The target is the beta subunit of an archaeal prefoldin, with the sequence: MNETQDKINQIQVIQQSMQNISVQRQQFQIQETEIESALAELDKTDSSYKIIGNIMVKADKNVLKNDLKEKHEMLKIRISSLEKQEEKLRANAESLQQEVLKELEKNGNKQNKTSGKHQ

The starting binder is a 91-residue minibinder: SPREAEDRAADEQARKLERDLPPELREEFRRLSPQQRRMLAFLASLIASQPDMPPEQAISLADGVAPLAGGDERVRELARRVARFVLRRRR

Predicted starting complex, target first:
Amino acid sequence: MNETQDKINQIQVIQQSMQNISVQRQQFQIQETEIESALAELDKTDSSYKIIGNIMVKADKNVLKNDLKEKHEMLKIRISSLEKQEEKLRANAESLQQEVLKELEKNGNKQNKTSGKHQ
Amino acid sequence: SPREAEDRAADEQARKLERDLPPELREEFRRLSPQQRRMLAFLASLIASQPDMPPEQAISLADGVAPLAGGDERVRELARRVARFVLRRRR
Repeated sequence: MNETQDKINQIQVIQQSMQNISVQRQQFQIQETEIESALAELDKTDSSYKIIGNIMVKADKNVLKNDLKEKHEMLKIRISSLEKQEEKLRANAESLQQEVLKELEKNGNKQNKTSGKHQ
Repeated sequence: SPREAEDRAADEQARKLERDLPPELREEFRRLSPQQRRMLAFLASLIASQPDMPPEQAISLADGVAPLAGGDERVRELARRVARFVLRRRR
């Protein structure tokens, strides 16, 4: 009972962590979509510009494009890392769930047998 | 019996964490209930088993432990300190 309750609590902690990972992954996926849109806009124009105060400054399109590609690759790595963490936590939760089911089955079998053991 | 083997494994995990902790954390760990000690040992084992876990995720797990152990703020702080200790030992 006390050990089974510990495992149930552990499953809840893991599930809360998986929810937090899902939120963080969604935030990175939004950033990834924004970078994809920026790259598509760069492909539509002959030049890139940046406005600072009253001065329009021509930016090197290829440098900006390379910077965005590097950020995009970093986000892919971070998203993949979060997916791997989520999978490991899911496996731990499933293992704990199987342990809880086995313990509940043993307790049911012991209730049927305990009346015959006392002398 | 299978019950005695399972009880010894859970107790052994908590005793292992107690030995590994620095003296300051060890004293606070000893004041916890047996259930709270087993929960922190689980936290430490989970963090140690995933060497690529970001520190932010380890702290998130530690924060999830305190409400289940009665919501005590001292348990929350101890869980965070244990998580940081385990993170440092991975390096």

The site lies on the target's helices, along stretches from E3 to Q24 and from S81 to L96, where polar and charged side chains mingle with hydrophobic ones. Every structure and binding effect described here was computed, and none was measured.

The first mutant carried L61→V, in helix 4 of the binder. The starting design had no reliable binding pose, so L61 had no known partners. The mutant ranked worse. It could not be placed with confidence either, leaving no contacts to explain the drop.

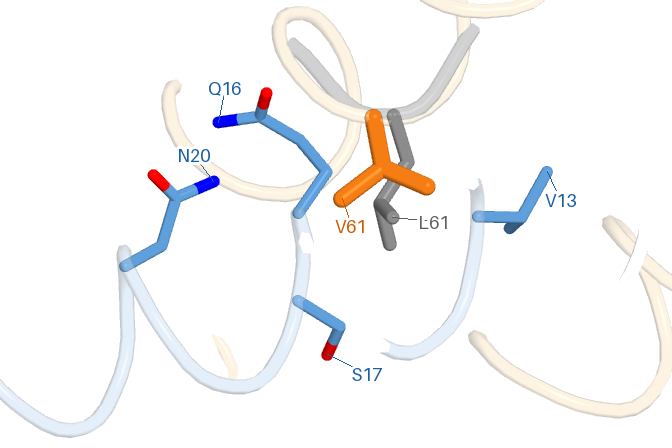
L61→V near target V13, Q16, S17 and N20, with the old side chain gray, the new one orange and target residues blue. These views use one predicted model apiece and draw its polar contacts as dashes; some don't hold up in repeat predictions, and the text doesn't count them.

R3→E/Q35→R changed charges in helices 1 and 3, again at positions with no established contacts. The pair was predicted to be deleterious. The pose remained uncertain, and neither mutation could be singled out.

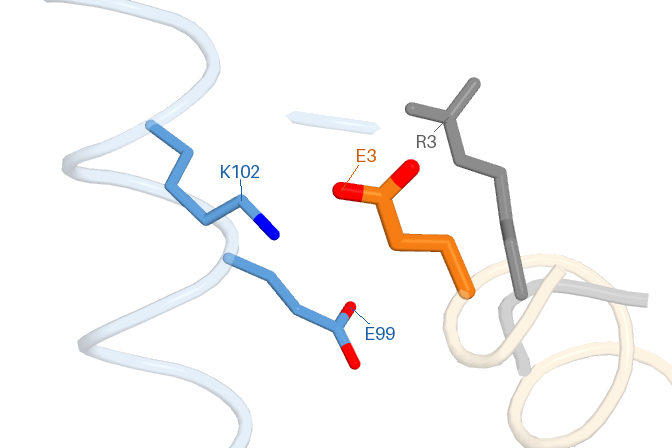
Binder R3→E, shown with target E99 and K102.

L68→V shortened another helix 4 leucine whose partners were unknown. This mutant ranked far better and became the best design so far. A well-defined pose appeared, with V68 resting against target N9, Q12 and V13. The compact valine probably let the helices approach each other where leucine had been too long.

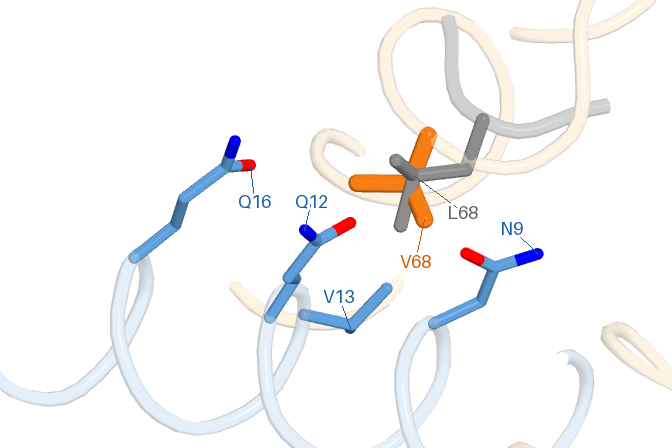
L68→V beside target N9, Q12, V13 and Q16.

On that background came F42→I/S60→P. F42, in helix 3, had packed against target Q10, I14 and L96, while S60, in helix 4, had hydrogen-bonded to target S17 and N20. The predicted effect was strongly deleterious, and the defined pose was lost. Isoleucine lacks the ring's reach and proline disrupts helical hydrogen bonding, so either could have been responsible.

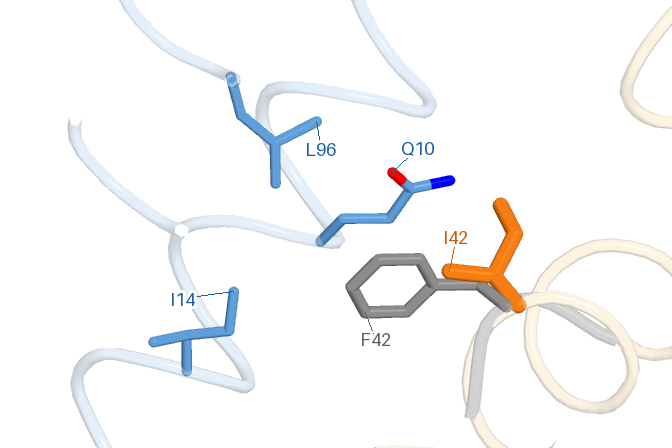
F42→I with target Q10, I14 and L96.

L61→V was then revisited in the V68 design, where L61 lay against target S17. It ranked worse. The binder adopted a different pose, with V61 on target L104 and E105, suggesting that the shorter side chain had weakened its hold on the original site.

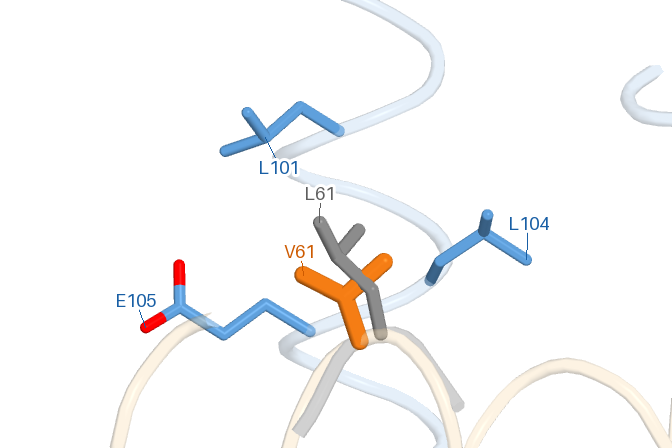
L61→V with target L101, L104 and E105.

S60→V/L61→V made the same substitution while also replacing the serine that bonded to target S17 and N20. The pair was predicted to be beneficial, and both mutations were kept. In a shifted pose, V60 packed on target N20 and I21 and V61 on S17, with backbone hydrogen bonds to N20 and S17 respectively. Binder F42 gained target V13, binder Q50 bonded to target Q85, and binder E6 and D7 no longer sat near like charges. Since L61→V alone had ranked worse, the gain apparently needed V60, whose nonpolar surface suits I21, though S60→V was never tested separately.

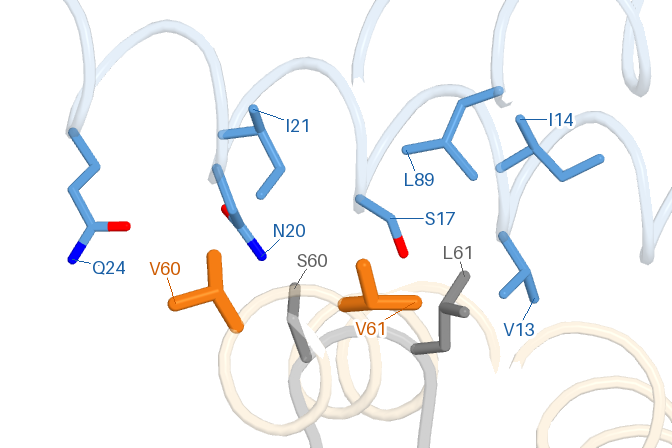
S60→V/L61→V among target residues including S17, N20 and I21.

R3→Y replaced a helix 1 arginine that had no lasting contact with the target. The mutant ranked better and became the best design so far. Y3 made no lasting contact either, and binder A10 loosened from target D6, so the interface did not explain the gain.

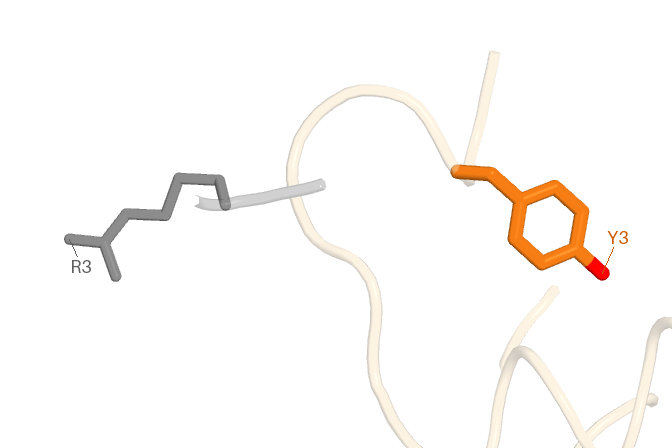
Binder R3→Y, with no target residue close enough to be drawn.

In A10→E/L46→F, the helix 1 alanine had only grazed target D6, and the helix 3 leucine had packed on target L89. This mutant ranked much worse. F46 reached target I14, L89 and N92, but E10 sat near the target's acidic E3 and D6, and the pose shifted, costing the binder its contacts with Q85 through Q50 and M53. Charge repulsion, the bulkier ring or both may have outweighed the added packing.

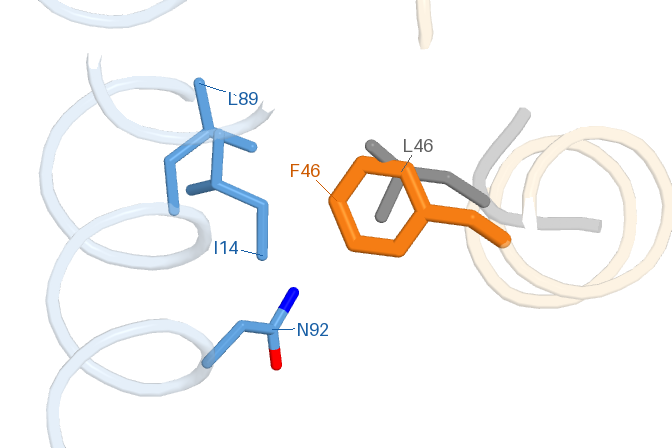
L46→F with target I14, L89 and N92.

Q50→E/V65→Q altered the loop glutamine that bonded to target Q85 and a helix 4 valine that brushed target V13. The pair was predicted to be strongly deleterious. No dependable pose remained. Glutamate cannot donate a hydrogen bond as glutamine does, and a longer polar residue may fit poorly beside V13, but the effects could not be separated.

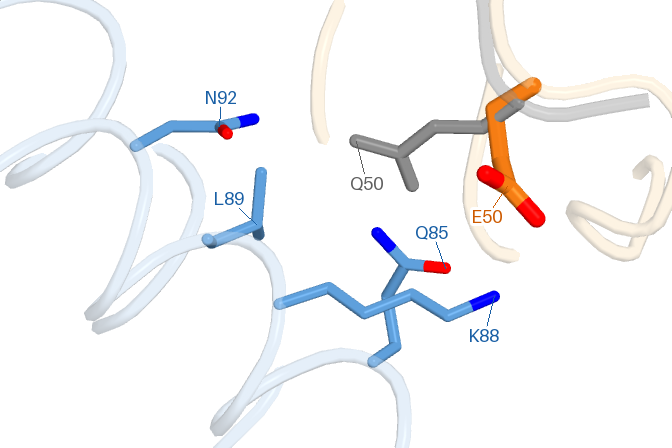
Q50→E with target Q85, K88, L89 and N92.

Q50→P/M53→I changed two loop residues that met target Q85, Q50 by hydrogen bonding and M53 by packing. It ranked far below the best design so far. The binder moved to another pose, with P50 making no stable contact and I53 just reaching target L101. Stiffening the loop and removing these contacts plausibly released it from Q85.

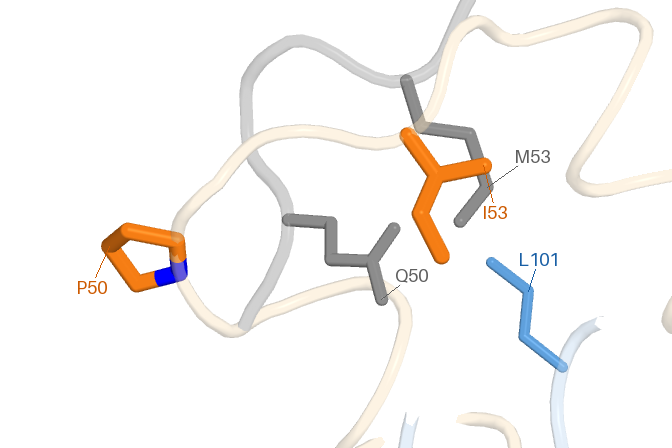
Q50→P/M53→I with target L101.

A9→I/L46→S enlarged a helix 1 alanine that skimmed target E3 and shrank the leucine lying on target L89. The prediction was strongly deleterious, with no trustworthy pose. A small polar serine would cover L89 poorly, although crowding by the new isoleucine might also have contributed.

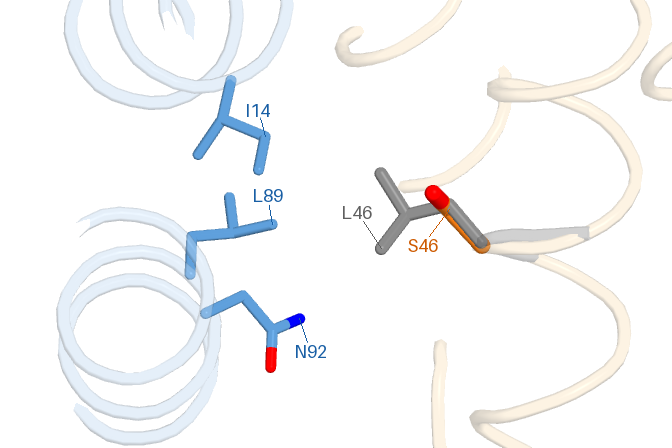
L46→S with target I14, L89 and N92.

R8→Y/R38→Y removed arginines in helices 1 and 3 that formed salt bridges with target D6; R8 also packed on target N2. The mutant ranked about the same and was not kept. Y8 lost contact, Y38 packed on D6, and binder Q57 and V61 gained target Q85 and I21 respectively. Either the exposed salt bridges were worth little or the new packing made up for them.

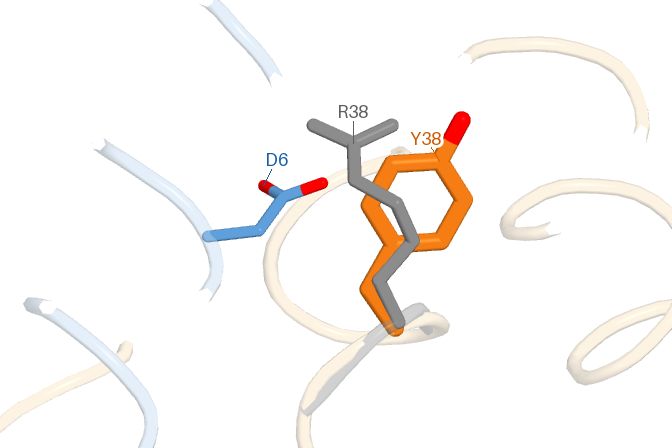
R38→Y beside target D6.

E6→Q neutralized a helix 1 glutamate that had no persistent target partner. It was predicted to be neutral and was left out. Q6 also stayed clear of the target, consistent with a peripheral position, although binder M39 picked up target Q10.

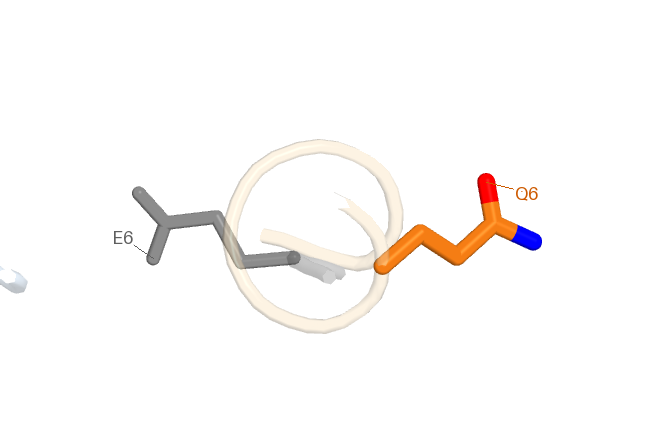
Binder E6→Q, with no target residue near enough to show.

A10→K/M53→L changed the alanine at the edge of target D6 and the methionine on target Q85. A large fall in rank followed. K10 only brushed target E3, D6 and Q10 without forming a salt bridge, L53 still packed on Q85, and binder V60 lost its backbone bond to target N20. Both glutamate and lysine at position 10 had now appeared in poor mutants, hinting at limited room there, though neither was tested alone.

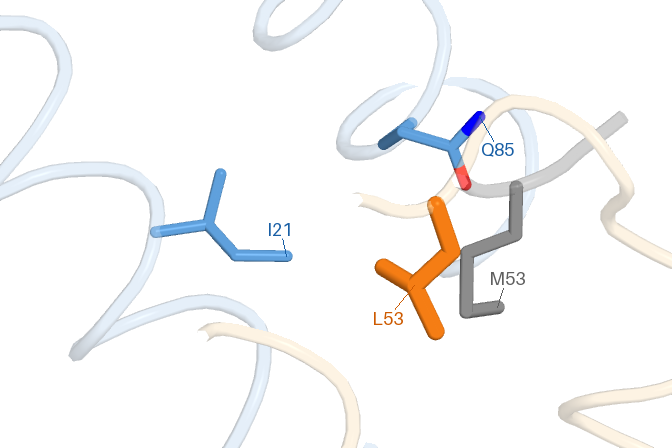
M53→L with target I21 and Q85.

R8→Y/D63→G removed the arginine on target N2 and D6 together with a helix 4 aspartate that lightly touched target N20. The ranking was essentially unchanged, and neither mutation was carried forward. Y8 again lost contact, and G63 just grazed target Q16 and N20. Binder R38 and M39 packed more against the target, perhaps offsetting contacts lost by binder M53, V61 and V68.

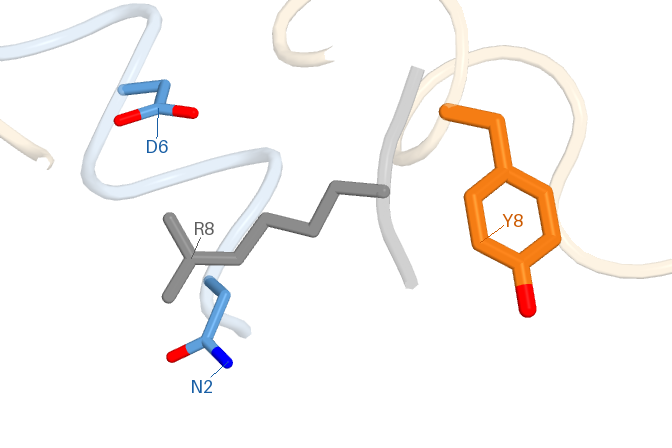
R8→Y with target N2 and D6.

M39→I/V61→I changed a helix 3 methionine packed on target N9 and the valine that lay on and backbone-bonded to target S17. The pair was predicted to be highly deleterious. The binder could no longer be placed reliably. The extra carbon at 61 may have disturbed a close fit, or the branched residue at 39 may have lacked methionine's reach.

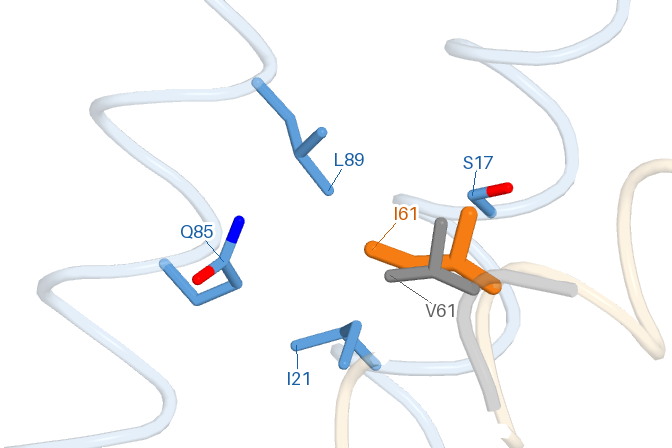
V61→I with target S17, I21, Q85 and L89.

E6→S/Q50→D shortened the peripheral glutamate and the loop glutamine that bonded to target Q85. This mutant ranked better, and both mutations were kept. S6 only brushed target E3, while D50 formed a salt bridge with target K88, and binder Q57 and V61 gained packing on target Q85 and I21. The salt bridge was a plausible contributor, though neither mutation was isolated. Charge alone did not guarantee a gain, since the mutant pairing Q50→E with V65→Q had ranked far worse.

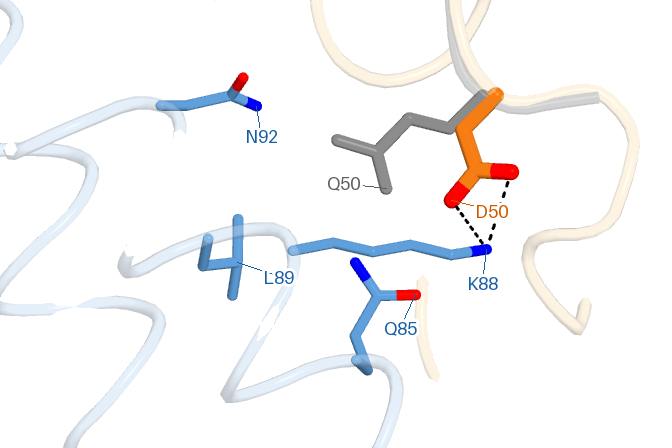
Q50→D with target Q85, K88, L89 and N92.

That design was the best overall and ranked far better than the start, with a confidently predicted interface. It carried R3→Y/E6→S/Q50→D/S60→V/L61→V/L68→V, giving the sequence: SPYEASDRAADEQARKLERDLPPELREEFRRLSPQQRRMLAFLASLIASDPDMPPEQAIVVADGVAPVAGGDERVRELARRVARFVLRRRR

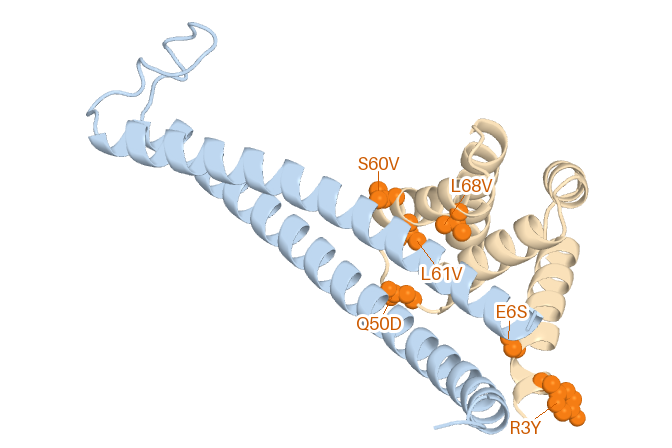
The final complex, with the target pale blue, the binder pale orange and the side chains that differ from the start as orange spheres.

The predictions favor a binder that lays compact hydrophobic side chains from helix 4 along the target's N-terminal helix. Valine at 68, against target Q12 and V13, had the clearest support. Valines at 60 and 61 worked as a pair, covering target S17, N20 and I21 while their backbone made hydrogen bonds. Binder P67 on target Q16 and Q57 on target I21, L82 and Q85 extended this surface, with Q57 also bonding to S81. From helix 3, the modelled interface used an aromatic F42 over target Q10, V13 and I14 and a flexible M39 on N9. In the loop, it used M53 on target Q85 and a short acidic residue at 50 facing K88. The binder's salt bridges to target D6 appeared replaceable, and the predicted benefit of Y3 remained unexplained.

The predictions argue against valine at 61 while serine remains at 60. More tentatively, because these mutations came in pairs, they also disfavor long charged residues at 10, proline at 50 or 60, isoleucine at 39, 42 or 61, and replacing L46 or M53.